# Shaping a nanobody against a RelE/ParE family toxin

The surface this nanobody covers is mostly helical: a patch of aromatic and aliphatic side chains, bordered by charged and polar ones. It belongs to a type II toxin-antitoxin system toxin of the RelE/ParE family, from Sphingobacteriaceae. All structures and binding effects described here are computed, and none are measured.

Target sequence: MAQRLIISSAAFDDFDRIIAFNNNRNHSEIYSKKIIKGLFDRFKKLAQNPRLGLRTSQANIYLLIWTDFYIYYKYTDQHSDIIIINVFHQKENI

Starting nanobody: QVQLVESGGGLVQAEGSLRLSCLVSGDAIGSLLLGWYRQAPGKQREFVARIYFGGLIFYADSVRGRFTISKDNSKKTLYLQMGSLQPEDTAVYYCRLVLNKDYWGQGTQVTVSS

Folding the sequences together gives this model.
Amino acid sequence: MAQRLIISSAAFDDFDRIIAFNNNRNHSEIYSKKIIKGLFDRFKKLAQNPRLGLRTSQANIYLLIWTDFYIYYKYTDQHSDIIIINVFHQKENI
Amino acid sequence: QVQLVESGGGLVQAEGSLRLSCLVSGDAIGSLLLGWYRQAPGKQREFVARIYFGGLIFYADSVRGRFTISKDNSKKTLYLQMGSLQPEDTAVYYCRLVLNKDYWGQGTQVTVSS
Repeated sequence: MAQRLIISSAAFDDFDRIIAFNNNRNHSEIYSKKIIKGLFDRFKKLAQNPRLGLRTSQANIYLLIWTDFYIYYKYTDQHSDIIIINVFHQKENI
Repeated sequence: QVQLVESGGGLVQAEGSLRLSCLVSGDAIGSLLLGWYRQAPGKQREFVARIYFGGLIFYADSVRGRFTISKDNSKKTLYLQMGSLQPEDTAVYYCRLVLNKDYWGQGTQVTVSS
């Protein structure tokens, strides 16, 4: 169980981008509301079980896949905080 | 077109309180994301607080515990209750709404004297 859930400034920028893109494309906030609610539900589950994600090649960085979204986060047993680093849509090849 | 109008700024002594208001046009008060930002002279605009659809709220570390974001859908108004104000809180405060793009108000000045 994680002590705190921390959302990085980069992750908030990712949320803003995802919201604006889908609202503009769909002419509606309906899908964006579902995405944001789903993401925060996933973050809550990560706080309950921080090792749900797949290990990445970078130490202490994990990947949780939810629908078409890749959620990158940091976790160590030493600090026990979950830090959400970035959220990308599957088709965002960075 | 979305319009945002801030009010409630002014001059206040350190440790004082102010409540900022942002009147939001039409149904935009029900939008997914509303928030407050601020900009001190010579500095970059910085995040203060945000509220998401469903009531999930986040604050900058510098204001957590002193500021409270809220909204009243019937009054179409977003609020920022600012307490324990310090000189470093001096800035122009902006209301923000994210919809298909960013919408910003014109800002309201808050000045905290020592």

Residues are numbered sequentially along each chain, not by an antibody scheme. Each trial swaps binder residues in the best design so far and is judged against that design.

## CDR2 and the target's aromatic patch

The binder's Arg50 rests against the target's Phe12 and forms a salt bridge with its Asp16. Is Arg50→Ser predicted to harm or help the complex? It is very harmful, leaving no reliable model of the pair. Serine is probably too short to replace either interaction.

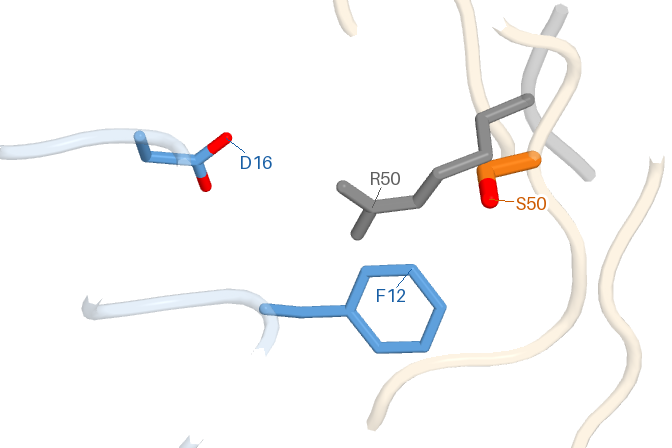
Arg50→Ser beside the target's Phe12 and Asp16, with the old side chain gray, the new one orange and target residues blue. These views use one predicted model apiece and draw its polar contacts as dashes; the description keeps to bonds found in a majority of the models.

The binder's Tyr52 lies on the target's Ile36 and Phe40. Does Tyr52→Asp enhance predicted affinity, reduce it or leave it alone? It reduces it sharply, and the binder's placement becomes uncertain. A short, charged side chain is likely a poor substitute for a ring on this hydrophobic surface.

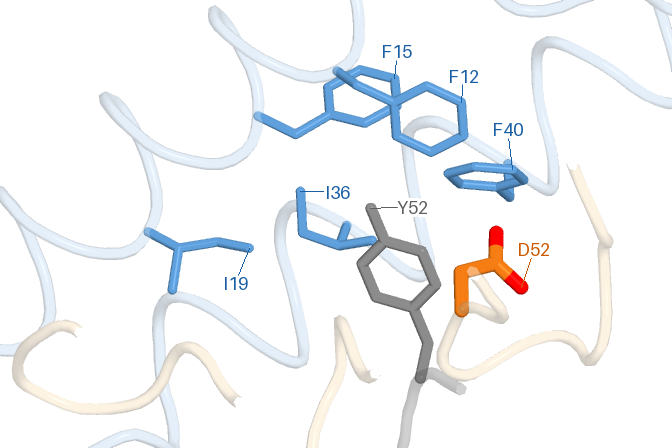
Tyr52→Asp among the target's Phe12, Phe15, Ile19, Ile36 and Phe40.

Weaker or stronger in the model: the binder with Tyr52→Gln, replacing the same ring over Ile36 and Phe40? Much weaker, again without a dependable pose. Glutamine is neutral, so charge alone seems not to be the problem.

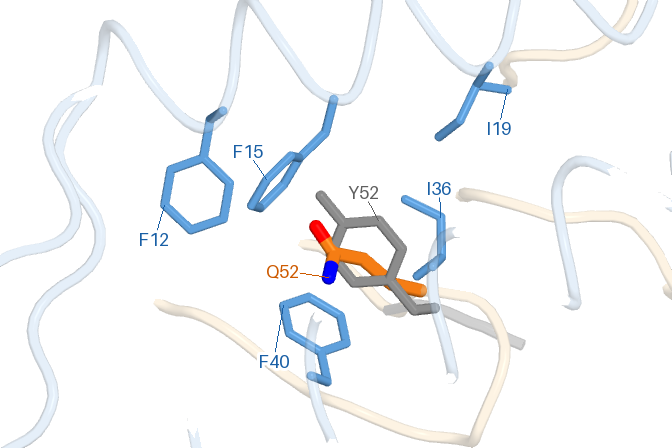
Tyr52→Gln, laid onto the earlier design's pose, with the target's Phe12, Phe15, Ile19, Ile36 and Phe40.

Is the Tyr52→Trp variant, with a larger ring at that spot, expected to bind more strongly? No, it is far weaker, and no convincing complex emerges. Together, these swaps suggest that the site needs tyrosine's particular size and shape.

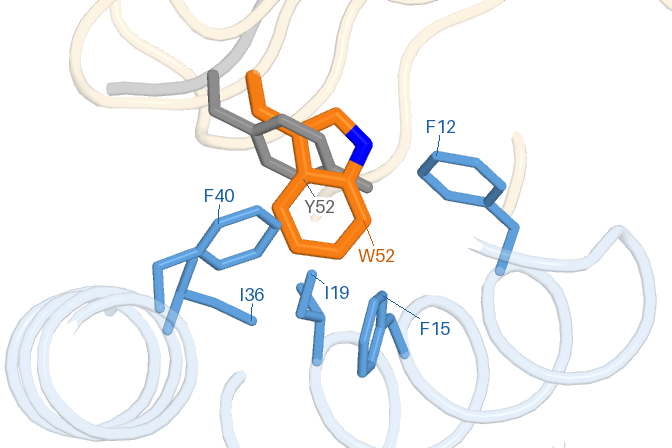
Tyr52→Trp near the target's Phe12, Phe15, Ile19, Ile36 and Phe40.

## The loops along the helical face

In CDR3, Asn100 leans on the target's Asn24. Is Asn100→Gly harmful or helpful to the modelled complex? Very harmful, with no trustworthy pose. Glycine removes the side chain and may also leave the loop too flexible.

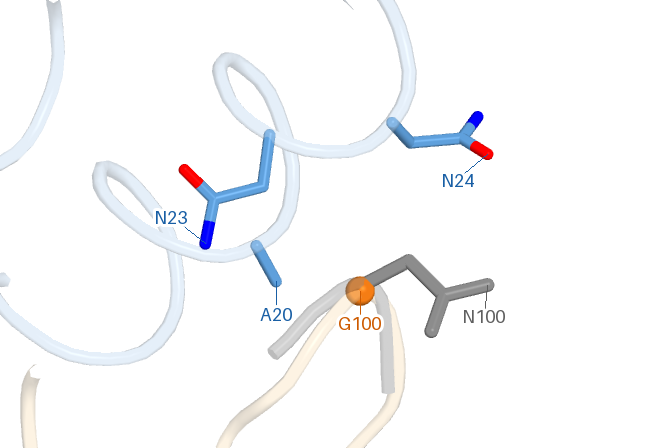
Asn100→Gly beside the target's Ala20, Asn23 and Asn24.

Phe53, in CDR2, lies against the target's Lys33. How does Phe53→Tyr affect predicted affinity? It is about neutral and is not kept. Tyrosine makes the same contact, and its hydroxyl appears to add little.

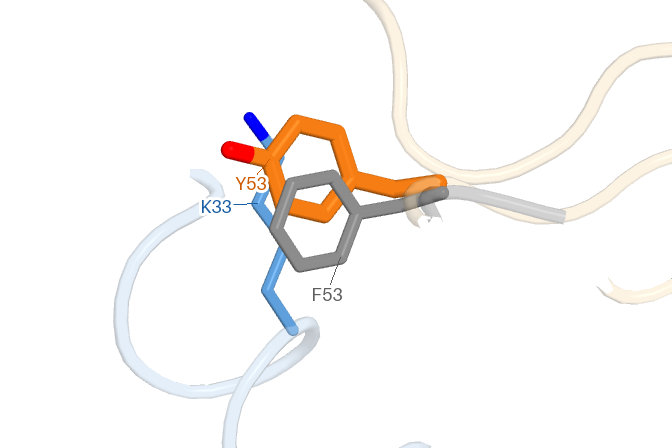
Phe53→Tyr next to the target's Lys33.

In CDR1, Leu32 touches the target's Ile19, Ser32, Lys33 and Ile36, and its backbone hydrogen-bonds to Glu29. Is the binder with Leu32→Val predicted to be weaker or stronger? Stronger, and it becomes the best design so far. Valine keeps every contact except Ser32. The binder's Gly30 gains a backbone hydrogen bond to the target's Lys33, and Phe53 now reaches Ile36. The smaller side chain may let the loops settle closer.

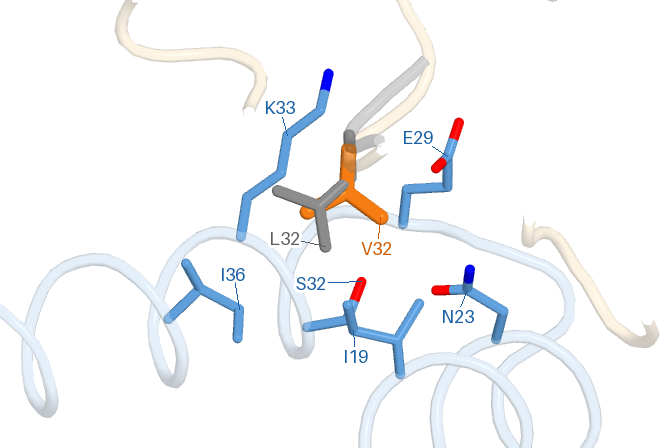
Leu32→Val among the target's Ile19, Asn23, Glu29, Ser32, Lys33 and Ile36.

With the binder's Phe53 now on both Lys33 and Ile36, is Phe53→Glu expected to bind more strongly? No, it is much weaker. Glutamate touches Lys33 without a salt bridge and loses Ile36, although the binder's Val98 picks up the target's Ala20. A ring's nonpolar face seems more useful here than a charge opposite to lysine's.

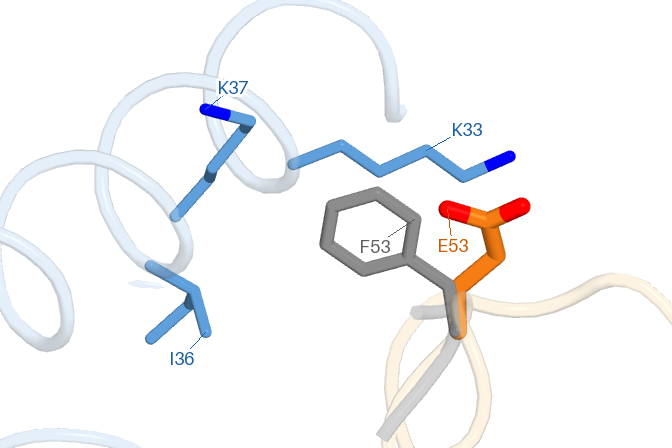
Phe53→Glu near the target's Lys33, Ile36 and Lys37.

## The CDR2 strands over Phe12

The binder's Phe58 nestles against the target's Ile7, Phe12 and Phe40. Does Phe58→Tyr harm or help the predicted complex? It harms it. The ring keeps all three partners, the binder's Val32 gains the target's Ser32, and Tyr52 gains Phe12, but Phe53 slips off Ile36. That rearrangement may matter, though the contacts give no clear cause.

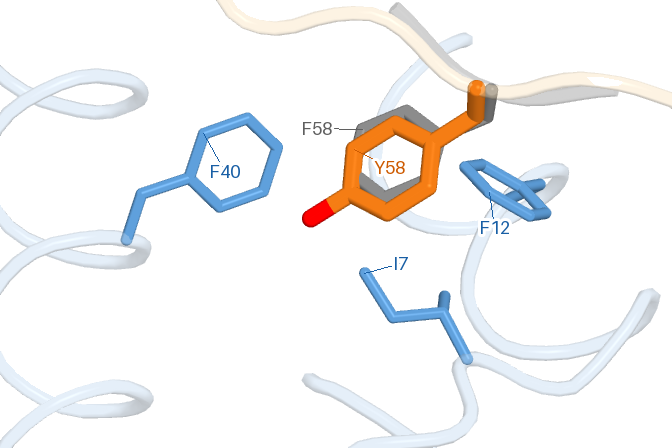
Phe58→Tyr with the target's Ile7, Phe12 and Phe40.

Arg50 still pairs with the target's Asp16 and touches Phe12. Is Arg50→Ile predicted to be affinity-enhancing, affinity-reducing or neutral? Affinity-reducing. Isoleucine keeps Phe12 but has no salt bridge, and the binder's Phe53 loses Ile36. New contacts from Tyr52 to Phe12 and Val98 to Ala20 do not compensate. Arginine's reach and charge probably both count.

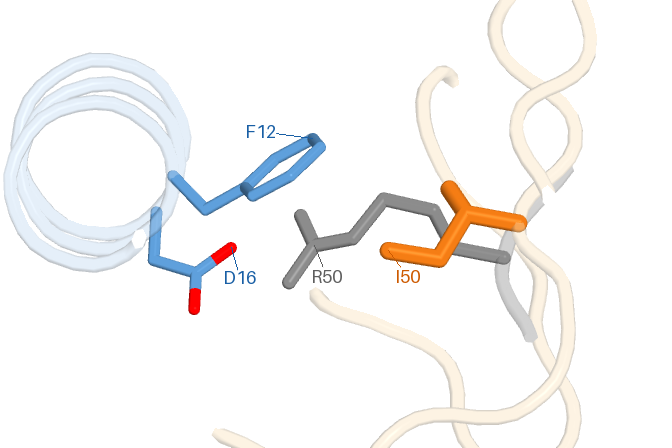
Arg50→Ile beside the target's Phe12 and Asp16.

## CDR3 and CDR1 at the polar border

The binder's Asn100 touches the target's Asn24, while Asp102 has no lasting contact. Weaker or stronger, by prediction: the binder with Asn100→Thr/Asp102→Ser? Stronger, and both swaps carry forward. Threonine meets Asn23 as well as Asn24, while serine stays clear of the target. The added contact could help, as could shedding a negative charge, but this trial cannot separate the two.

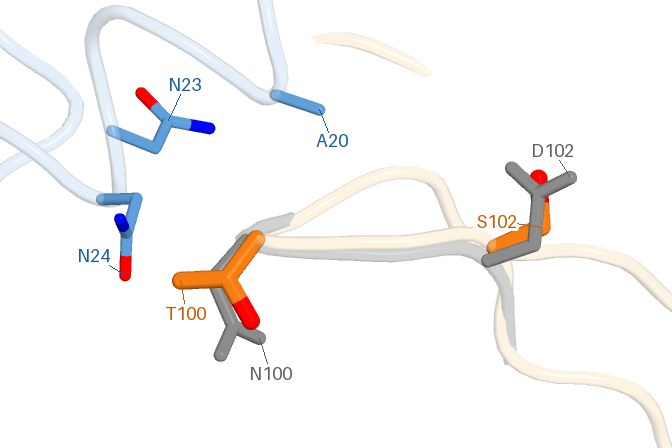
Asn100→Thr/Asp102→Ser, with the target's Ala20, Asn23 and Asn24.

The binder's Leu33 sits against the target's Ile19. Is the Leu33→Gln variant a stronger binder in the model? Yes, and it is the new best design so far. Glutamine trades that contact for a hydrogen bond to the target's Asp16. Leucine may simply have fitted poorly so near a charged group.

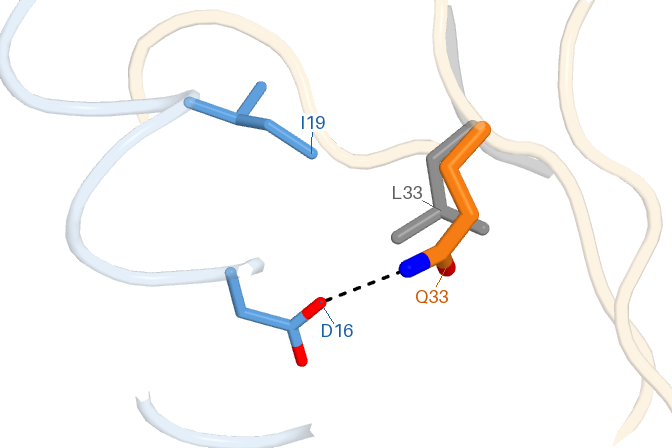
Leu33→Gln beside the target's Asp16 and Ile19.

The binder's Gly30 hydrogen-bonds through its backbone to the target's Lys33. Is Gly30→Leu expected to harm or help? Neither, and glycine stays. The bond survives, presumably because it needs no particular side chain, and leucine finds nothing more to touch.

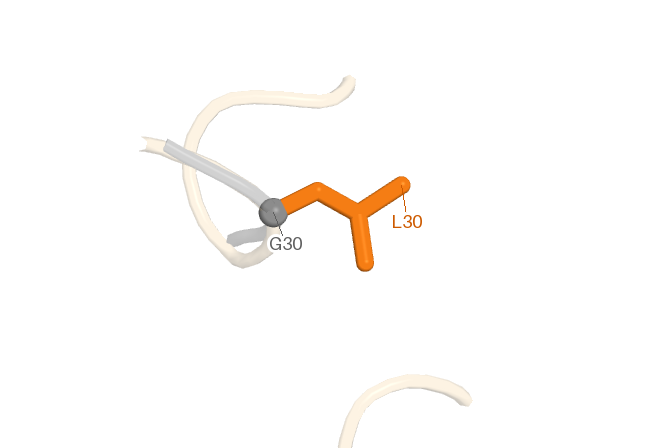
Gly30→Leu, with no target residue near enough to be drawn.

## Around Phe12, Asp16 and Phe40

In the best design so far, Arg50 touches the target's Phe12 but no longer holds a steady salt bridge. What does Arg50→Leu do to predicted affinity? It reduces it greatly. Leucine keeps Phe12, and the binder's Phe47 and Tyr52 gain Phe12 and Phe15 respectively, while Phe53 loses Ile36. Arginine evidently offers more than one salt bridge, perhaps supporting the binder's seating or a favorable charge near Asp16.

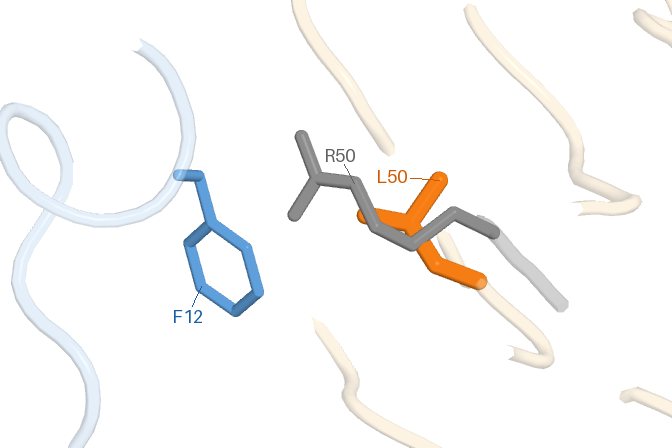
Arg50→Leu against the target's Phe12.

The binder's Gln33 hydrogen-bonds to the target's Asp16. Is the binder with Gln33→Val computed to be weaker or stronger? Neither, so glutamine remains. Valine only grazes Asp16 and Ile19. The hydrogen bond thus looks dispensable, and the earlier gain may owe more to removing leucine.

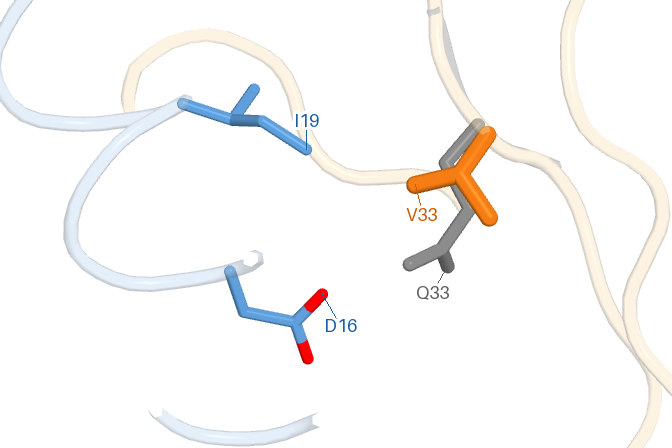
Gln33→Val near the target's Asp16 and Ile19.

The binder's Leu56 touches the target's Phe40, and Phe58 meets Ile7, Phe12 and Phe40. Is Leu56→His/Phe58→Leu predicted to bind more strongly? No, it is far weaker. Both positions keep their partners, Arg50 regains its salt bridge, Phe47 gains Phe12 and Tyr52 gains Phe15, yet Phe53 loses Ile36. A more polar residue at 56 or a smaller one at 58 could cover the patch less well, and either swap may be responsible.

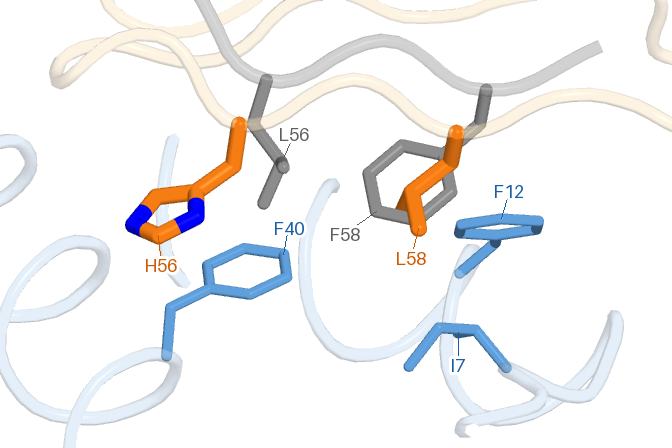
Leu56→His/Phe58→Leu with the target's Ile7, Phe12 and Phe40.

The binder's Phe58 still meets those three target residues. With CDR1 and CDR3 changed since its earlier trial, is Phe58→Tyr harmful or helpful to the modelled complex? Roughly neutral, and it is not adopted. Tyrosine keeps the same partners, and this time Phe53 stays on Ile36. The cost of a swap apparently depends on the surrounding design.

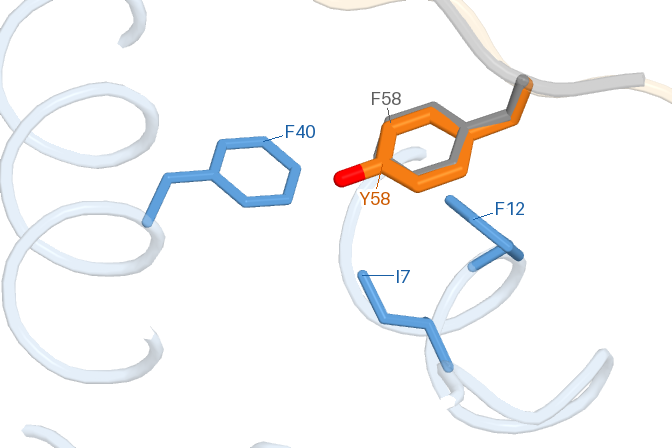
Phe58→Tyr in this later design, beside the target's Ile7, Phe12 and Phe40.

## What the target wants from a binder

The best design overall carries Leu32→Val/Leu33→Gln/Asn100→Thr/Asp102→Ser. It is predicted to bind far better than the starting nanobody, with a confidently modelled interface.

Final nanobody: QVQLVESGGGLVQAEGSLRLSCLVSGDAIGSVQLGWYRQAPGKQREFVARIYFGGLIFYADSVRGRFTISKDNSKKTLYLQMGSLQPEDTAVYYCRLVLTKSYWGQGTQVTVSS

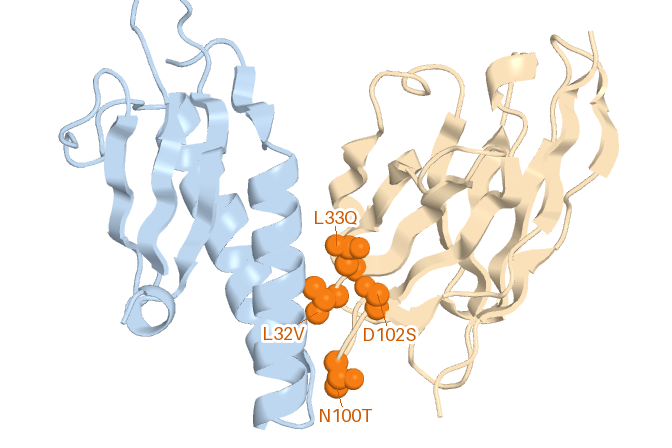
The final complex, with the target pale blue, the binder pale orange and side chains that differ from the start as orange spheres.

The predictions favor covering the target's Ile7, Phe12, Ile36 and Phe40 with the original CDR2 side chains: Arg50, Tyr52, Leu56 and an aromatic ring at both 53 and 58. Phenylalanine is the safer choice at 58. Several weaker variants lose the contact between the binder's Phe53 and the target's Ile36, so it seems worth preserving.

In CDR1, they favor a compact valine at 32 and glutamine or valine at 33, with backbone hydrogen bonds to the target's Glu29 and Lys33. In CDR3, they favor Thr100 against the target's Asn23 and Asn24, tested only together with Ser102. The binder's Arg96 pairs with Asp16, Val98 covers Ile19 and Leu99 hydrogen-bonds to Asn23, though no trial tests these positions.

The predictions argue against short or purely hydrophobic replacements for Arg50, against aspartate, glutamine or tryptophan at 52, against glutamate at 53 and glycine at 100, and against combining His56 with Leu58.